User: The target is an SDR family oxidoreductase from Cyanophyceae.

Target sequence: MIIVTGASSGIGKEVARLLAENVDASNLVVISRTDPEIVNSEWIKCDLSDSSELKELISALKLKVNRLDFIVHCAGVMKSQSSSSLGVDDAIESFMVNTIAPLCITSALSRQLAKSRGVAVVISSIASKLDIPGESIYSATKSALDKGFETLSADLSRLGITFLKIHPVMIDTPMTRLLTDSQRAYMHQQRTTKAEPSALDLAQFIVELRECNHFATGSSIYFGGIRR

Starting minibinder: GDDDDDDDDDDDEERRRRGDRRLRRLLRRYAPYIVLVFPSPEAVEDMARRLGLRVTRNDRIYRLYFDDDDDDDDEVIVVLNDGDDDDLLLF

Model: Every structure and binding outcome here comes from computation rather than experiment.

User: Is the binder change p.Arg22Asn worth synthesizing for tighter binding?

Model: Probably not; predicted binding is unchanged. In helix 1, arginine touches target Glu211 and Cys212. Asparagine loses Cys212 but hydrogen-bonds to the Glu211 backbone, perhaps an even trade.

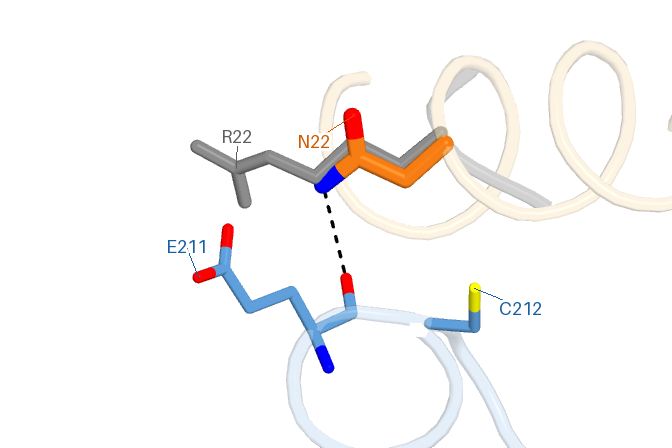
The p.Arg22Asn site, with the old side chain gray, the new one orange, and target Glu211 and Cys212 blue. Only one of the repeated predictions is pictured each time, with dashes for its possible hydrogen bonds; the description keeps to bonds found in a majority of the models.

User: Should I prioritize p.Val35Tyr, p.Met47Val, p.Asp86Lys and p.Phe91His together?

Model: No particular reason; modelled binding stays level. In strand 1, Tyr35 keeps the backbone bond to target Tyr222 and adds packing against Tyr222, Gly225 and Ile226. In helix 2, Val47 loses target Phe215, possibly offsetting that. Binder positions 86 and 91 make little or no contact either way.

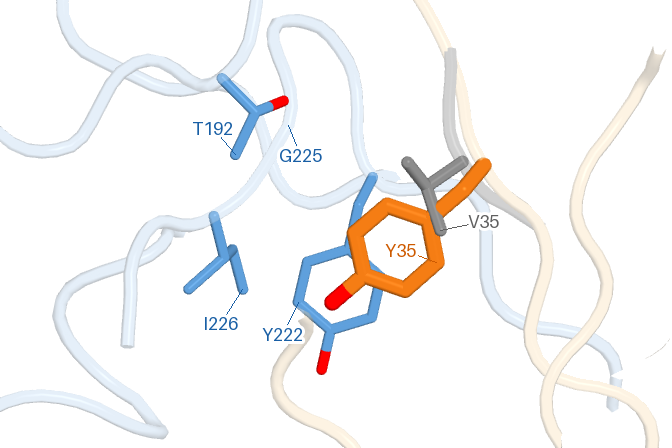
The p.Val35Tyr site with target Tyr222, Gly225 and Ile226.

User: Which binds more tightly, the baseline or p.Tyr33Pro with p.Phe38Tyr?

Model: The baseline, by prediction. Ending helix 1, Pro33 loses tyrosine's contacts with target Ala195, Pro197, Asp201 and Phe223, though backbone bonding extends from Gly224 to Gly225. Binder loop residue Tyr38 keeps phenylalanine's contacts and adds a bond to the target's Ala216 backbone. Neither change can be blamed alone.

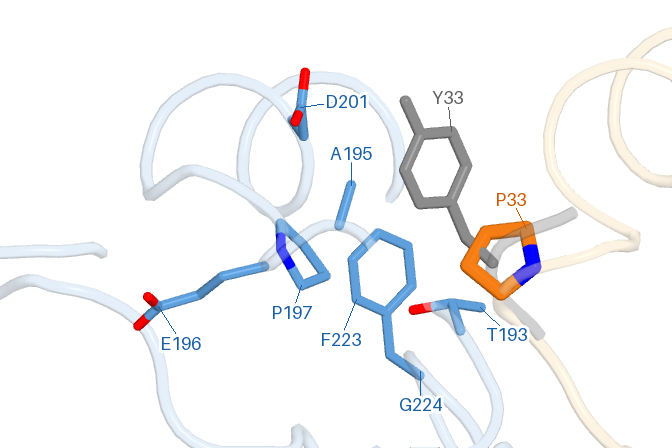
The p.Tyr33Pro site with target Ala195, Pro197, Asp201 and Phe223.

User: Is p.Leu23Ile worth making?

Model: Probably not; computed binding is similar. This helix 1 position still meets target Cys212 and Phe215 and adds His214, while binder Leu26 loses target Leu209 and Cys212. An aliphatic group of the same size apparently serves equally well.

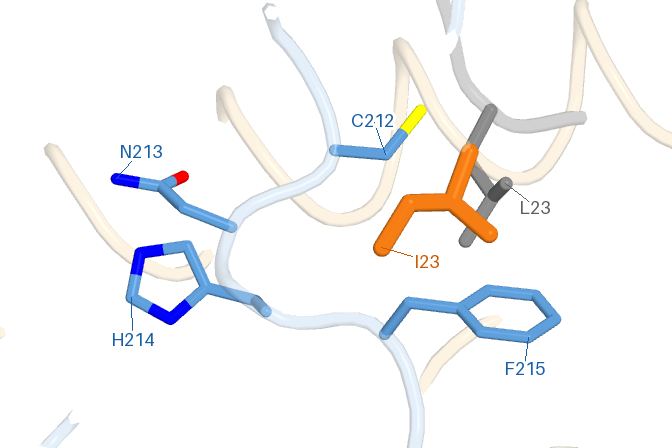
The p.Leu23Ile site with target Cys212, His214 and Phe215.

User: Should I prioritize p.Met47Gln?

Model: Yes; predicted binding rises. Glutamine keeps methionine's contact with target Phe215 and hydrogen-bonds to the backbone of His214 and Ala216. Its amide can both donate and accept, which probably suits this exposed backbone. Elsewhere, binder Asn81 gains a bond to target Glu150, and binder Tyr30 loses one to Glu208. This design becomes the baseline.

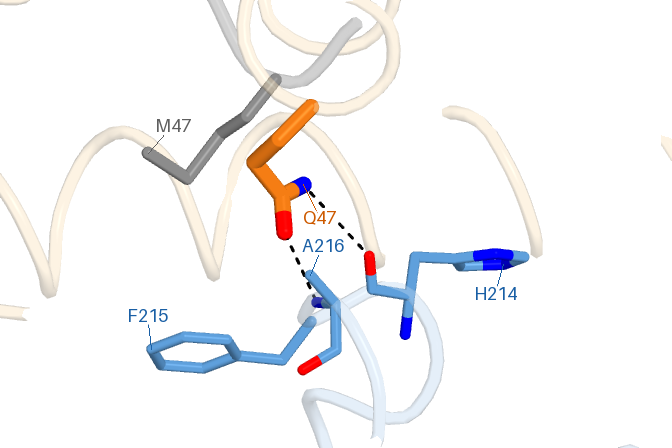
The p.Met47Gln site with target His214, Phe215 and Ala216.

User: Which binds more tightly, p.Pro32Asn or the baseline?

Model: Neither; they are modelled as equivalent. Late in helix 1, proline only grazes target Thr193, and asparagine only grazes Lys194 and Ala195, so little seems to be at stake.

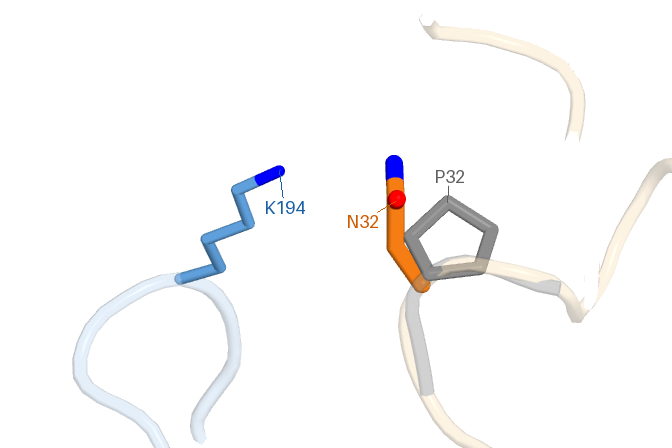
The p.Pro32Asn site with target Lys194.

User: Is p.Leu23Ala worth synthesizing?

Model: No, it is predicted to bind worse. Alanine still reaches target Phe215 but loses Cys212. Binder Leu36 and Phe38 also lose Phe215, and binder Gln47 loses its His214 bond, suggesting that leucine's bulk supports the surrounding cluster.

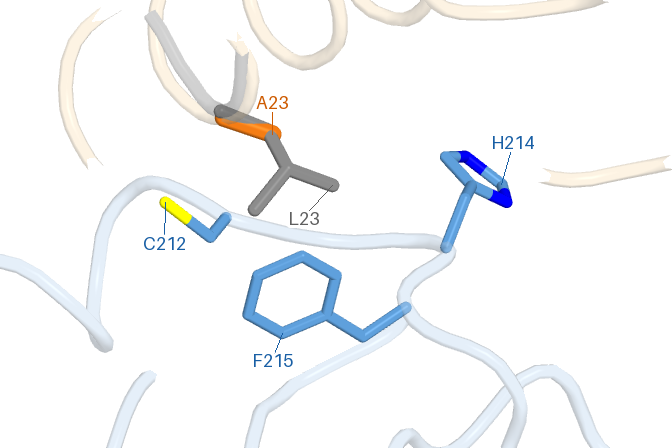
The p.Leu23Ala site with target Cys212, His214 and Phe215.

User: Should I prioritize combining p.Leu23Phe, p.Leu27Val, p.Arg29Tyr and p.Leu89Ile?

Model: No; computed binding falls sharply. In helix 1, Phe23 adds target His214, Val27 loses Phe215, and Tyr29 gives up the salt bridge to Glu208. Loop residue 89 shifts from brushing target Leu130 and Arg227 to contacting Arg228. Binder Gln47 also loses its Ala216 bond. Crowding, lost packing and lost charge pairing could each contribute.

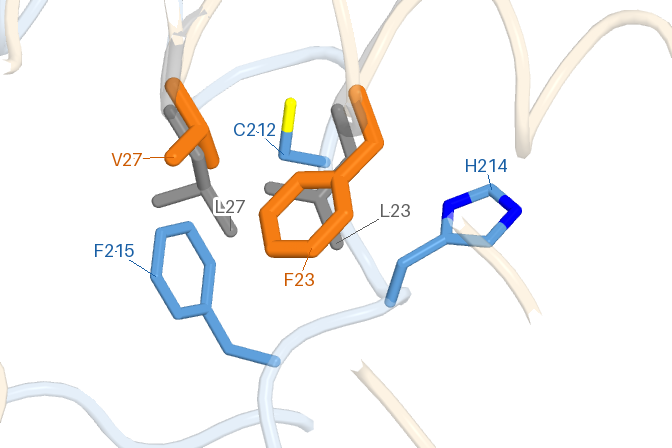
The p.Leu23Phe and p.Leu27Val sites with target Cys212, His214 and Phe215.

User: Compare p.Tyr33Asn with the baseline: which binds more tightly?

Model: Neither, by prediction. Asparagine loses the ring's contacts with target Pro197 and Phe223 but keeps the backbone bond to Gly224. The ring therefore seems dispensable, and the earlier decline involving this position may reflect proline's constrained backbone or the accompanying p.Phe38Tyr.

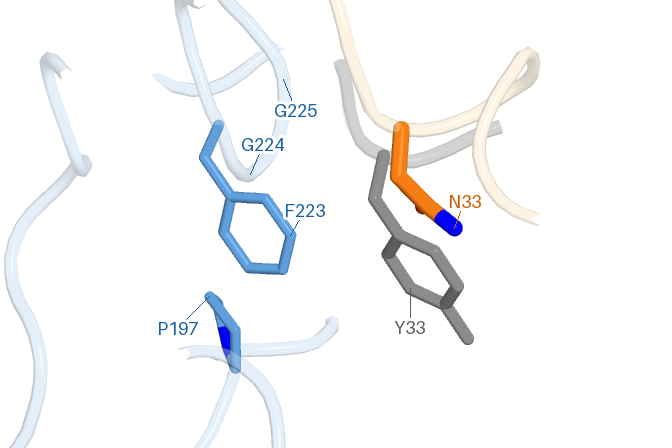
The p.Tyr33Asn site with target Pro197, Phe223 and Gly224.

User: Is p.Asp20Ser with p.Leu23Phe worth making?

Model: No, it is expected to bind far worse. Helix 1 position 20 skims target His214 either way, while Phe23 again adds His214 to leucine's contacts. Binder Arg50 and Asn81 lose hydrogen bonds to target His214 and Glu150, respectively. Both steep declines share Phe23, suggesting the ring is too bulky, though neither isolates it.

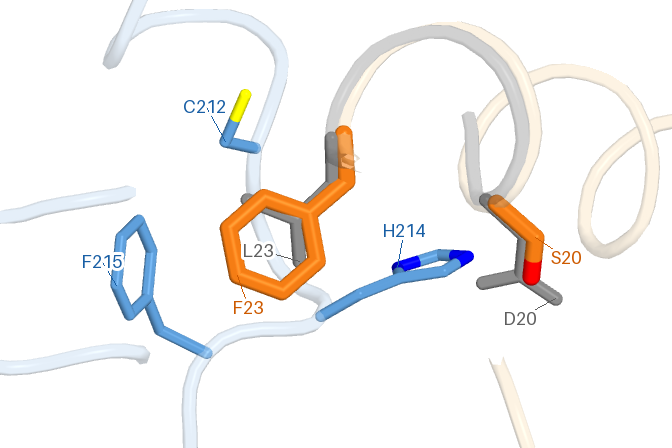
The p.Leu23Phe and p.Asp20Ser sites with target Cys212, His214 and Phe215.

User: Should I prioritize p.Leu26Val with p.Leu36Ile?

Model: Yes; modelled binding rises. In helix 1, Val26 keeps target Phe205 and Glu208 and adds Cys212. In strand 1, Ile36 keeps target Phe215 but loses Ile221. Binder Asp20 gains hydrogen bonds to target His214, while binder Arg50 loses its own. These beta-branched side chains may let the helix settle more snugly, but their effects cannot be separated. Both join the baseline.

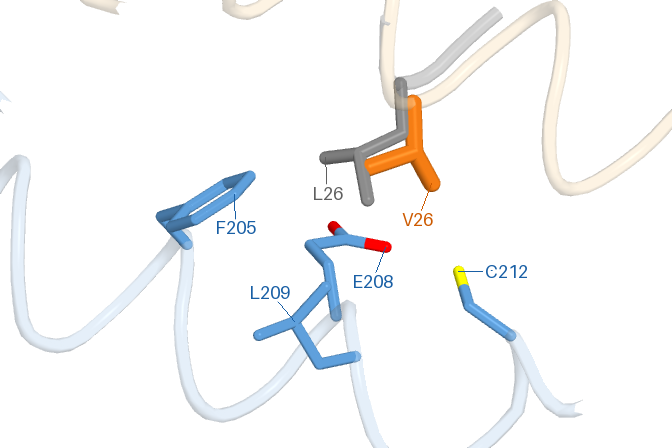
The p.Leu26Val site with target Phe205, Glu208 and Cys212.

User: Which binds more tightly, p.Arg16Tyr or the baseline?

Model: Neither; the predictions are comparable. This helix 1 arginine rests against target His214, whereas tyrosine finds no lasting partner, so that contact appears expendable.

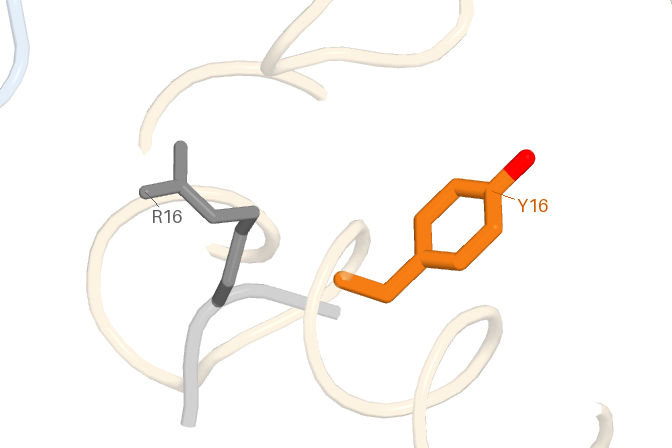
The p.Arg16Tyr site, with the old binder overlaid on the new pose and no target residue close enough to draw.

User: Is p.Arg22Phe with p.Leu90Tyr worth synthesizing?

Model: Probably not; predicted binding holds steady. Binder Phe22 touches target Glu211 and Cys212 but forfeits the Glu211 salt bridge. In the binder's terminal loop, Tyr90 trades a faint contact with target Arg228 for packing against Leu130 and Arg227. Gains and losses may cancel.

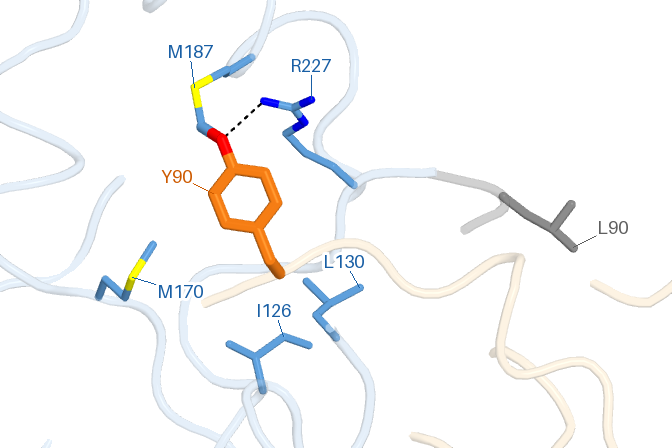
The p.Leu90Tyr site with target Leu130 and Arg227, the old binder overlaid on the new pose.

User: Should I prioritize p.Val37Ser with p.Ala43His?

Model: No particular reason; computed binding is about the same. In strand 1, Ser37 loses target Tyr222 but keeps the backbone bond to Ser220, which needs no specific side chain. In helix 2, His43 firms up alanine's marginal contact with target Ala216.

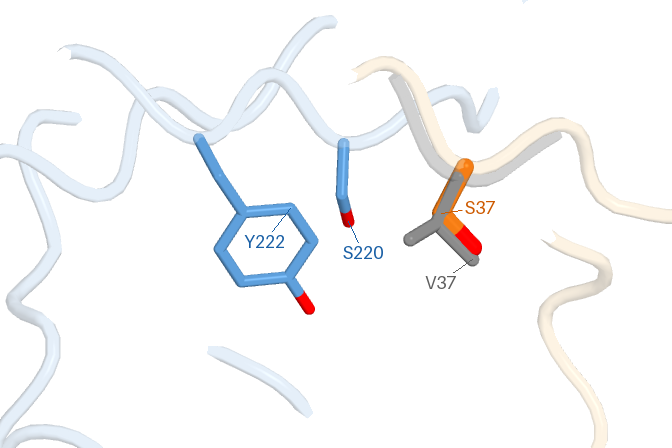
The p.Val37Ser site with target Ser220 and Tyr222.

User: Which binds more tightly, the baseline or a design with p.Gly19Tyr, p.Pro32Asn, p.Asp85Val and p.Leu90Ala?

Model: The new design, by prediction. All four original residues make only glancing contact. Now Tyr19 in helix 1 lies against target His214, Val85 in helix 3 meets target Tyr222, and Ala90 forms a backbone bond with target Gly225. Binder Asn32, neutral alone earlier, stays peripheral. The pose also shifts, and binder Val35, Val37 and Asp82 gain packing against target Ile226, Ser220 and Lys129, respectively. Broader coverage may explain the gain, but no single change can take the credit. All four carry forward.

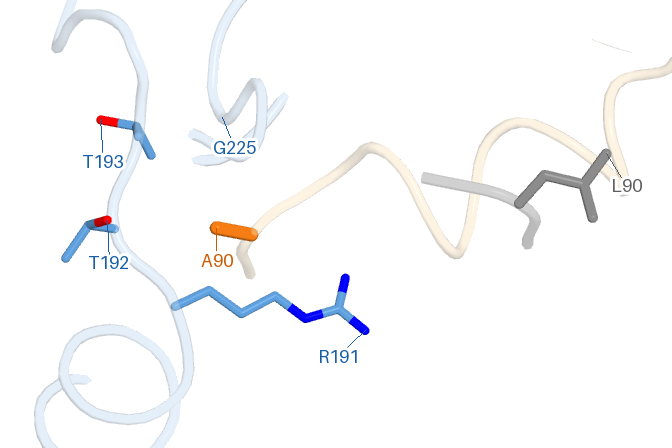
The p.Leu90Ala site with target Arg191, Thr192, Thr193 and Gly225, the old binder overlaid on the new pose.

User: Which design is best overall?

Model: That last one, which has a confidently modelled interface and is predicted to bind far better than the start. It carries p.Gly19Tyr, p.Leu26Val, p.Pro32Asn, p.Leu36Ile, p.Met47Gln, p.Asp85Val and p.Leu90Ala.

Final sequence: GDDDDDDDDDDDEERRRRYDRRLRRVLRRYANYIVIVFPSPEAVEDQARRLGLRVTRNDRIYRLYFDDDDDDDDEVIVVLNDGDVDDLLAF

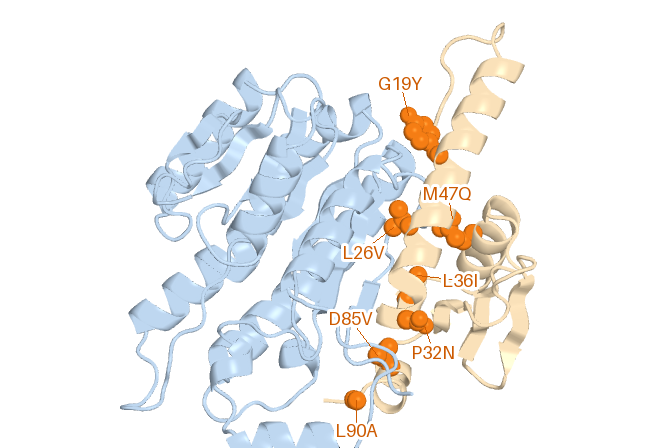
The final complex, with the target pale blue, the binder pale orange and side chains differing from the start as orange spheres.

User: What does this target want from a binder?

Model: The predictions favor a hydrophobic cluster around target Phe215, built from binder positions 23, 27, 36 and 38, with leucine or isoleucine at 23. Beside it, they favor glutamine at 47 to bond with the target's backbone, the only gain traced to a single change. Valine at 26 and isoleucine at 36 are favored as a pair.

Binder positions 33, 35 and 37 hold target Gly224, Tyr222 and Ser220 through backbone bonds and appear to tolerate some side-chain variety. At the edges, an aromatic residue at 19 and small nonpolar ones at 85 and 90 are favored in combination, alongside Asn32.

The predictions argue against alanine at 23 and, less certainly, phenylalanine there. They also disfavor pairing Pro33 with Tyr38, and suggest caution about replacing binder Leu27 or Arg29, the salt-bridge partner of target Glu208.